# A helical minibinder against a bacterial C_GCAxxG_C_C family protein

Our target was a bacterial C_GCAxxG_C_C family protein, with this sequence: MKKSSAADEAARVFDEGYNCAQAVFSVFAPRYGLDGETAAKAACAFGGGMGRGGDACGAVTGALMAIGLARGGGRTSDGDAKNAAYGAAREFMRRFRERNGAVACRELLGCEIGTPEGHERAKRAGLFDDLCPKLVRSAVEMLEEMLSE

Our starting point was a minibinder of 77 residues: GEDEEEQEREYAEELEVLINRLRLIMRHYRRFREIEAQVEGGDEEGQRELEQQRDSIIESFRILIRQFRALIEKMAQ

Predicted starting complex, target first:
């Protein structure tokens, strides 16, 4: 019997129809007291490079949300926690870029996905079936590494 | 016909996507080679990171090749 990893679970969440941000964030959010449904709602708009704008990949933004829960401050008086979260976010993005080549959806997918036509082109090329699950796994693996440090 | 012209446009658009992905993978590979030249043989953490980058680049090529083959198969139908 094969043991499931958090990366495998996030990829399954993505394959079920959730976007990359929802997949990454919802796997980590329960560890910090946020239920999966609420996590998925919070992450929803970050899919497609932030609402299909082609900017930061949903796997990246979902991971930054998880970093925020793990390290961030919830009040204006939490300046040290906020700075720690910024540092972790910058390091996550650096590692993600090195492992995957870019952080922007449009670069990773090879097309602008801010239009229905561009989104459909990426879908027809099979990128959501093959590439996006890889990016989701990579983000989760990096989160596991960084948050255990 | 009209359907054939639409299909040809869709195939051309898919090919453009794959070409853009190839450009990214090649840029990633060039960056990897620059870093590889800087990492010393005794740096176990650096060598592990290089291995992870190498594996990711190889997987990106495998995905690209699979998608290119799928496009060719669609065009042959």
């Amino acid at each position: 019997m094969k043991k499931s990893s958090a990366a495998d679970e996030a990829a399954r969440v993505f394959d079920e129809g959730y976007n990359c941000a929802q997949a990454v964030f919802s796997v980590f959010a329960p560890r910090y007291g946020l239920d999966g449904e609420t996590a998925a709602k919070a992450a929803c708009a970050f899919g497609g490079g932030m609402g299909r704008g082609g900017d930061a990949c949903g796997a990246v933004t979902g991971a930054l949300m998880a970093i925020g829960l793990a390290r961030g401050g919830g009040r204006t008086s939490d300046g040290d926690a906020k700075n720690a979260a910024y540092g972790a976010a910058r390091e996550f993005m650096r590692r993600f870029r090195e492992r995957n080549g870019a952080v922007a959806c449009r670069e990773l997918l090879g097309c602008e996905i801010g239009t229905p036509e561009g989104h459909e082109r990426a879908k027809r090329a099979g990128l959501f079936d093959d590439l996006c699950p890889k990016l989701v796994r990579s983000a989760v693996e990096m989160l596991e590494e960084m948050l255990s440090e | 016909g009209e359907d054939e012209e639409e299909q040809e446009r869709e195939y051309a658009e898919e090919l453009e996507v794959l070409i853009n992905r190839l450009r990214l993978i090649m840029r990633h590979y060039r960056r990897f080679r620059e870093i590889e030249a800087q990492v010393e043989g005794g740096d176990e953490e650096g060598q592990r990171e290089l291995e992870q980058q190498r594996d990711s680049i190889i997987e990106s090529f495998r995905i690209l090749i699979r998608q290119f083959r799928a496009l060719i198969e669609k065009m042959a139908q």

The site combined charged side chains with exposed backbone and a patch of leucines. Binder helix 1 ran from the target's R121 and R124, past C111 and the leucines L109, L127 and L131, to the loop at G101. Helix 2 faced the target's E98, R99, D130 and K134. Throughout, residues numbered up to 77 are the binder's, and higher numbers are the target's.

Every structure and binding outcome here came from computation, and none from experiment. Each design was made from the incumbent, meaning the best design so far, and compared with it.

## Charged side chains along both helices

The first design, E13->P/R21->E/E59->R, was predicted to weaken binding. The binder's E13 had formed a salt bridge with target R124, and E59 had rested against K134. R21 had lain across the leucine patch while donating a hydrogen bond to the backbone of L108. Proline tends to break a helix, and glutamate cannot replace arginine as a donor, so there were several suspects. The variant could not be placed reliably on the target, and the starting design stayed.

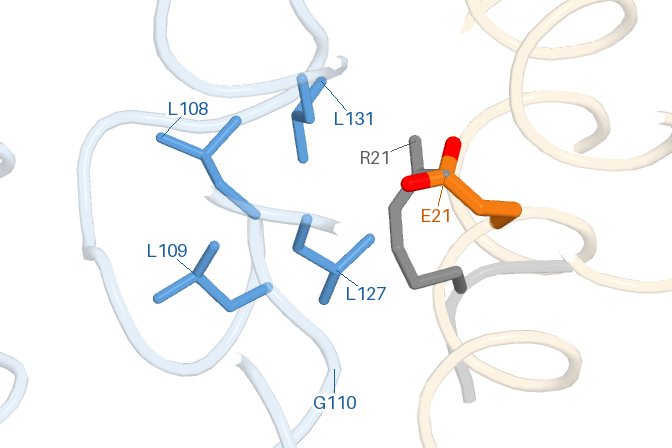
R21->E is overlaid on the earlier pose near target L108, L109, L127 and L131, with the old side chain gray, the new one orange and target residues blue. Throughout, dashed lines are the polar contacts of just the one model drawn; only those that persist from model to model count as bonds in the text.

With I35->D/E59->R, predicted binding also weakened. The binder's I35 had only grazed target E98, while E59 had lain beside K134. Each replacement could have brought like charges together, although no dependable model of the complex emerged to confirm that.

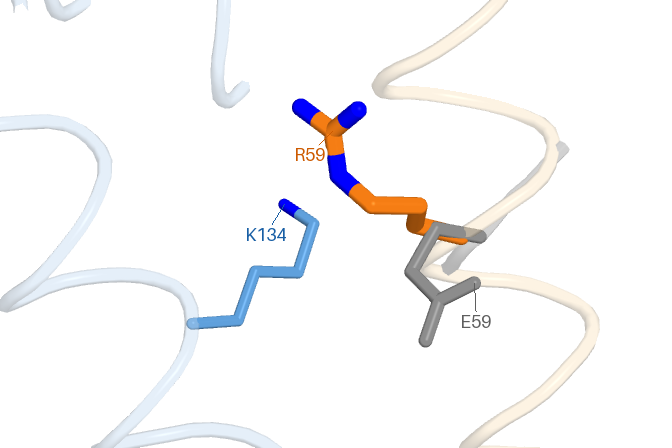
E59->R is overlaid on the earlier pose beside target K134.

Next came E14->V alone, which was predicted to weaken binding and left the binder's position uncertain. E14 had leaned against target R124 and formed a salt bridge with it. Valine carries no charge and is less suited to a helix, and either cost may have mattered in this starting background.

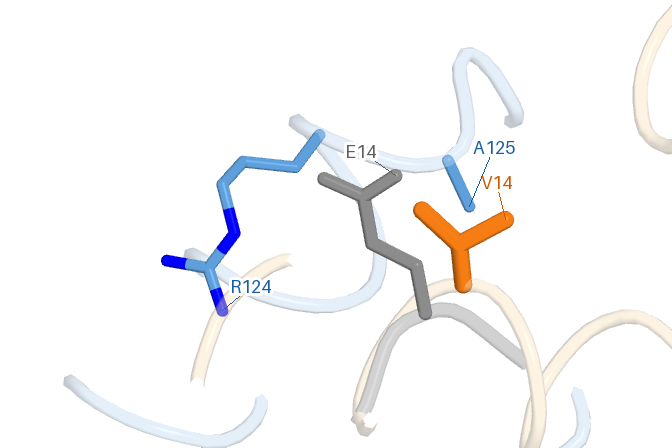
E14->V appears on the earlier pose with target R124 and A125.

The combination E10->R/E14->M/Q53->W weakened computed binding too. The binder's E10 and E14 had both touched target R124, and Q53 had touched E98. No trustworthy placement was found, so we can only infer a cause: R124 lost acidic neighbours and was offered another arginine, while tryptophan added bulk near E98.

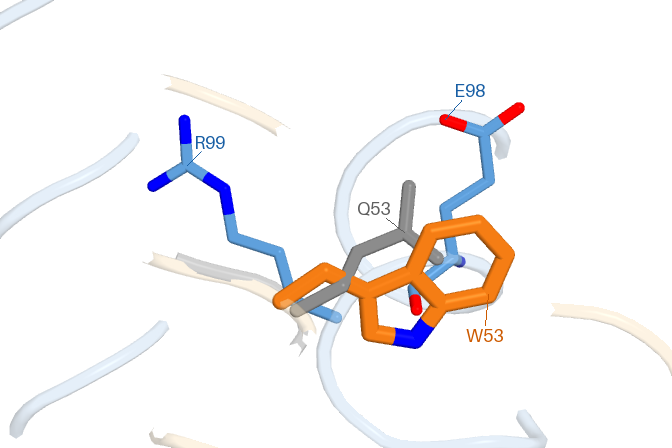
Q53->W is shown on the earlier pose near target E98 and R99.

## Around the target's G101 and G126 loops

H28->M/Q53->M/Q67->N was predicted to strengthen binding, and it became the incumbent. On helix 1, M28 gave up histidine's hydrogen bond to the target's E98 backbone but stayed against N100 and G101. On helix 2, M53 touched E98 as glutamine had. The shorter N67 traded a hydrogen bond to the G126 backbone for bonds to the A125 backbone and to D130.

Elsewhere, the binder's E13 gained a salt bridge with target R121, L18 met A125, and L24 met G101. Flexible methionine and a shorter amide may have let the helices settle better, but no single change can take the credit.

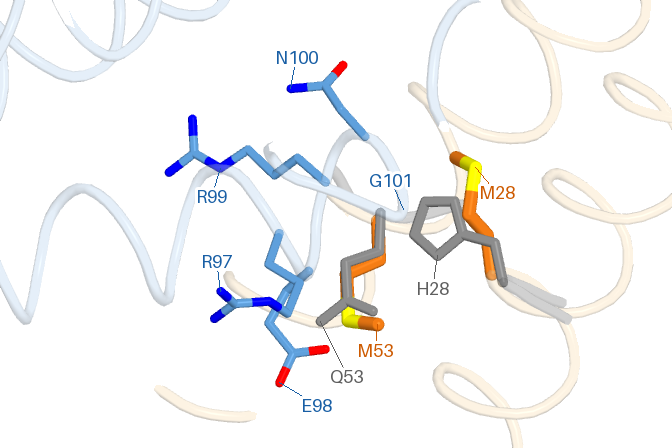
H28->M and Q53->M are shown with target residues R97 through G101.

For L18->Q/R27->E, the prediction was much weaker binding. The binder's L18 had touched target A125, and R27 had formed a salt bridge with E107. The changes made a hydrophobic contact polar and set an acid opposite an acid. Either could have hurt, but the complex was too uncertain to show what replaced those contacts.

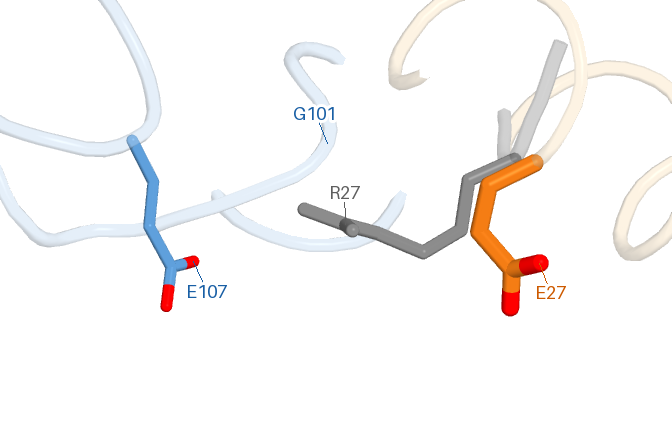
R27->E is laid onto the earlier pose near target G101 and E107.

## The flanks at target R124 and E98

The design E10->L/E49->R strengthened predicted binding, and both changes were carried forward. The binder's L10 lay against target R124 as glutamate had, so that contact did not require a charge. At position 49 the partners swapped: glutamate had paired with target R94 while sitting near E98, whereas arginine paired with E98 while sitting near R94. Meanwhile, the binder's R31 lost its own salt bridge to E98. With so even an exchange, the contacts did not clearly explain the gain.

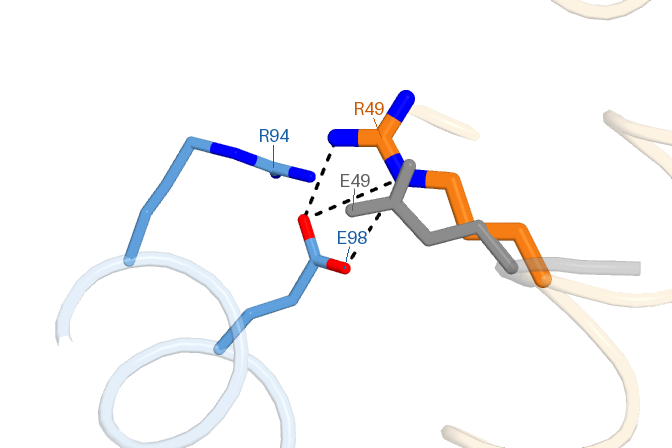
E49->R is shown with target R94 and E98.

L10->H/E13->N was predicted to weaken binding. The binder's L10 had touched target R124, and E13 had formed a salt bridge with R121. Afterwards the binder sat differently, with H10 making no consistent contact and N13 hydrogen bonding to target K82. This suggested that the original pair helped hold helix 1 against the target's arginines.

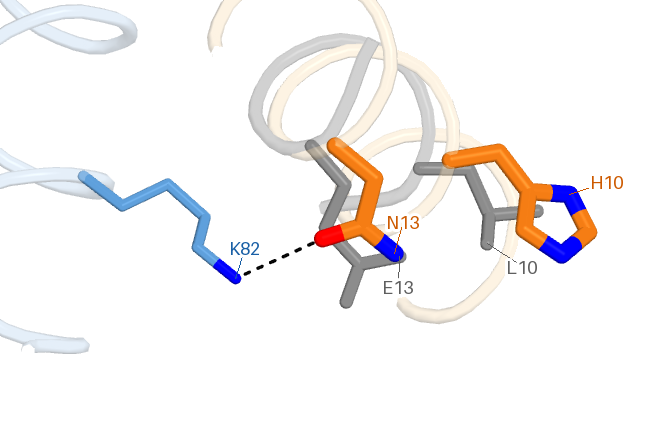
E13->N and L10->H appear with target K82, the old binder laid onto the new pose.

## Target K134 and binder positions outside the interface

I19->Q/S60->D was predicted to strengthen binding and took over as incumbent. Binder position 19 had no lasting target contact before or after. S60, however, had only brushed target K134, and aspartate formed a salt bridge with it. That charge pair was the likelier explanation, although it was never tested alone.

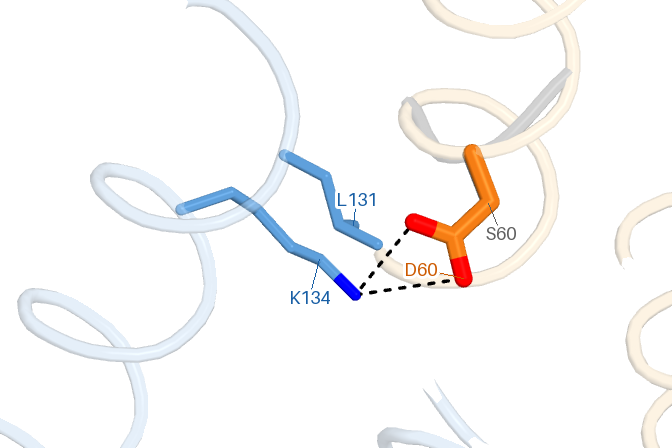
S60->D is shown beside target L131 and K134.

The single change E8->R also strengthened modelled binding, and it was kept. Neither side chain at this helix 1 position made regular contact with the target, so the contacts offered no explanation. One possibility is that arginine eased repulsion within the binder's very acidic N-terminal stretch.

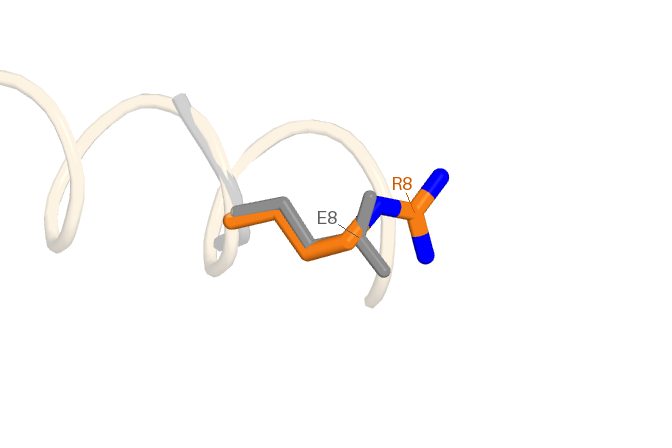
E8->R is shown with no target residue close enough to draw.

## Helix 1 against target R121 through A125

With R9->A/E14->N/V17->F, binding was predicted to weaken sharply. Binder position 9 stayed clear of the target. N14 lost the salt bridge to target R124 and only skimmed R124 and A125. F17 kept valine's contacts with C111, R121 and A125 and also reached L127, which the binder's R21 stopped touching. The ring may therefore have crowded R21, though the change at 14 could have contributed. The binder's R27 gained a salt bridge to E107 and a hydrogen bond to the G101 backbone, but these did not rescue the design.

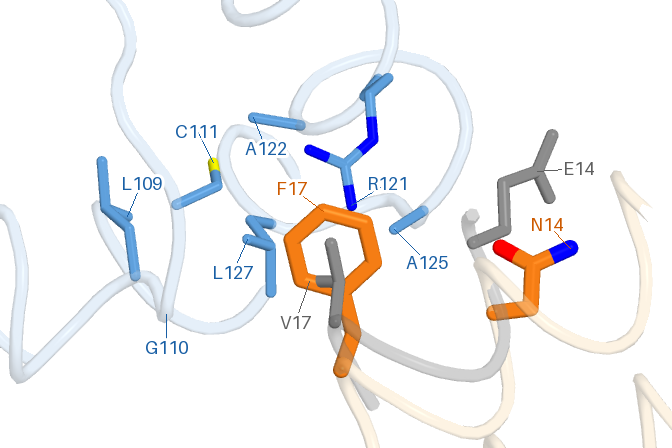
V17->F and E14->N are shown with target C111, R121, A125 and L127.

E14->V/M53->Q left predicted binding about the same, and the incumbent stayed. The binder's V14 lost the salt bridge but rested against target R124 and A125, while Q53 touched E98 as methionine had. The binder's K74 also lost a hydrogen bond to the R124 backbone. Remember that E14->V had been a setback in the starting design. Perhaps the remodelled interface depended less on that salt bridge, or perhaps the change at 53 compensated.

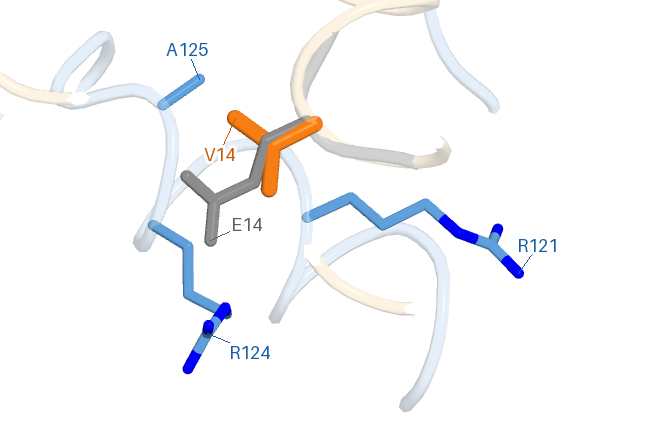
E14->V is shown near target R121, R124 and A125.

## Helix 2 beside target K134 and R99

E59->I made no appreciable difference to predicted binding and was not kept. The binder's isoleucine lay against target K134 just as glutamate had. The contact probably involved the hydrocarbon part of the lysine, with the binder's D60 already supplying an opposite charge.

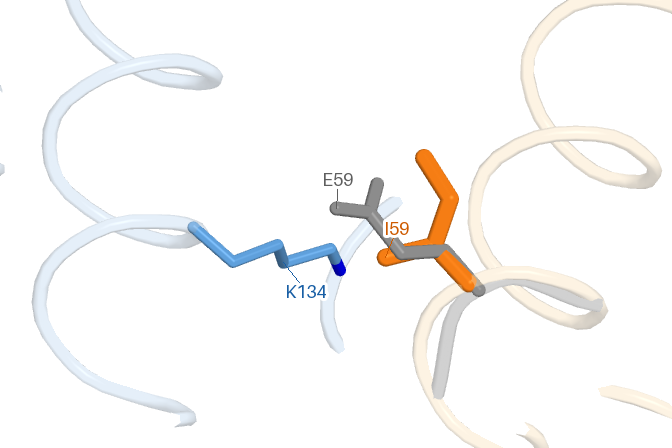
E59->I is shown next to target K134.

After Q52->H, computed binding was again essentially unchanged, so glutamine remained. The binder's Q52 had touched target R99 and hydrogen bonded to E145, and histidine retained only the R99 contact. The hydrogen bond apparently added little, as is common where water can serve as an alternative partner.

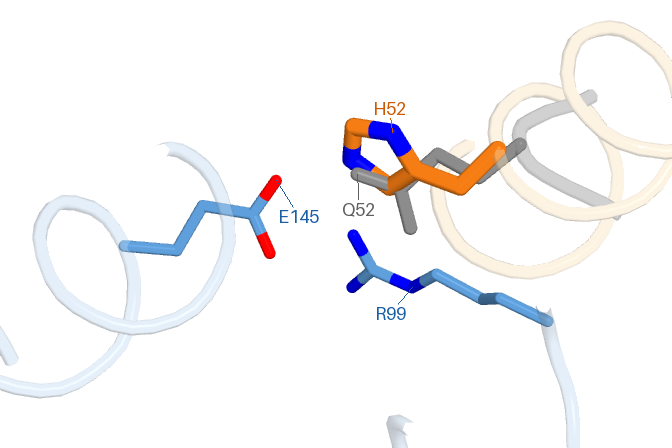
Q52->H is shown with target R99 and E145.

## The target's leucine patch and C111

R21->E/L24->I was predicted to weaken binding greatly, and it yielded no credible complex. The binder's R21 had spanned target L109, L127 and L131 and bonded to the L108 backbone, while L24 had sat against G101 and L108. Arginine plausibly suited this spot because its long stem can cover leucines while its tip reaches a carbonyl. Glutamate is shorter and lacks that donor, though isoleucine's different branching could also have spoiled the fit.

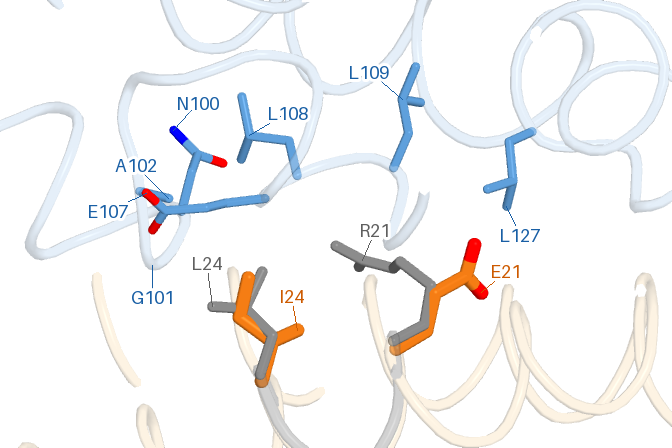
L24->I and R21->E are overlaid on the earlier pose near target G101, L108, L109 and L127.

For V17->W/S56->E, predicted binding was far weaker. The binder's V17 had nestled among target C111, R121 and A125, and S56 had hydrogen bonded to the R99 backbone and to K134. Both replacements were larger and may have held the helices off the surface. The variant had no reliable placement in which to check this.

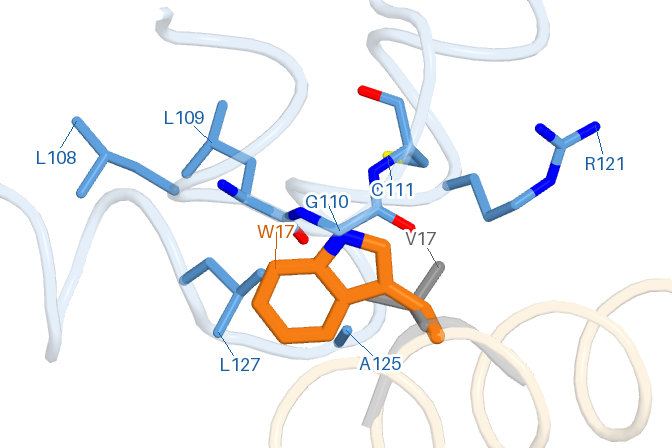
V17->W appears on the earlier pose with target C111, R121, A125 and L127.

V17->K/Q52->R/E59->R was predicted to weaken binding severely. The binder's V17 had touched target R121, Q52 had touched R99, and E59 had touched K134, so every change added a positive charge beside an existing one. Repulsion was a reasonable inference, but the new contacts could not be established.

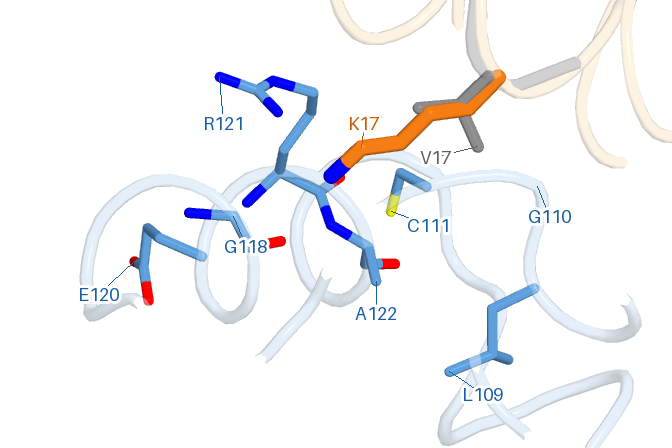
V17->K is laid onto the earlier pose near target C111, E120 and R121.

## The interface as a whole

The best design overall was the incumbent produced by E8->R: GEDEEEQRRLYAEELEVLQNRLRLIMRMYRRFREIEAQVEGGDEEGQRRLEQMRDSIIEDFRILIRNFRALIEKMAQ

It carried E8->R/E10->L/I19->Q/H28->M/E49->R/Q53->M/S60->D/Q67->N. Together these changes were predicted to strengthen binding greatly over the start, and the interface was modelled with confidence.

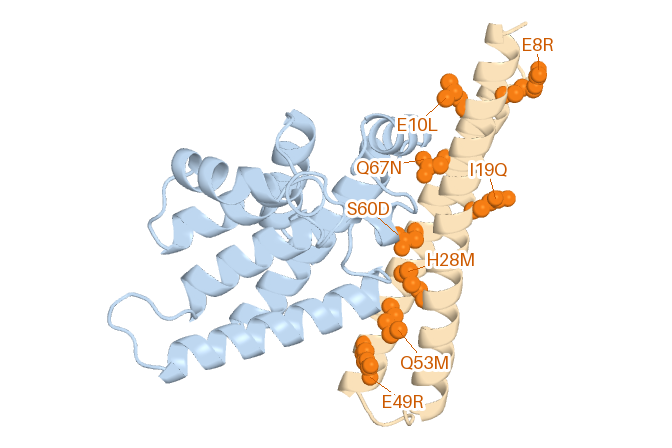
The whole final complex is shown with the target pale blue, the binder pale orange and the side chains that differ from the start as orange spheres.

So what did this target want from a binder? On helix 1, the predictions favored a compact hydrophobic residue at 17 against target C111 and A125, arginine at 21 across the leucine patch, and leucine and methionine at 24 and 28 beside G101. Glutamates at 13 and 14 complemented the target's R121 and R124, although 14 tolerated valine in one background. The binder's N20 bonded to the G110 backbone but was never varied.

On helix 2, the favored design matched the target's charges locally, with R49 facing target E98, D60 facing K134 and R66 facing D130. Small polar side chains at 56 and 67 reached the target's backbone, and I63 covered L131. There was some freedom at 52, 53 and 59, which accepted histidine, glutamine and isoleucine, respectively.

The predictions disfavored designs with bulk or charge at 17, glutamate at 21, 27 or 56, proline or asparagine at 13, or arginine at 10 or 59 beside the target's basic residues. Each of those changes came bundled with others, so they are best treated as cautions whose individual costs remain unknown.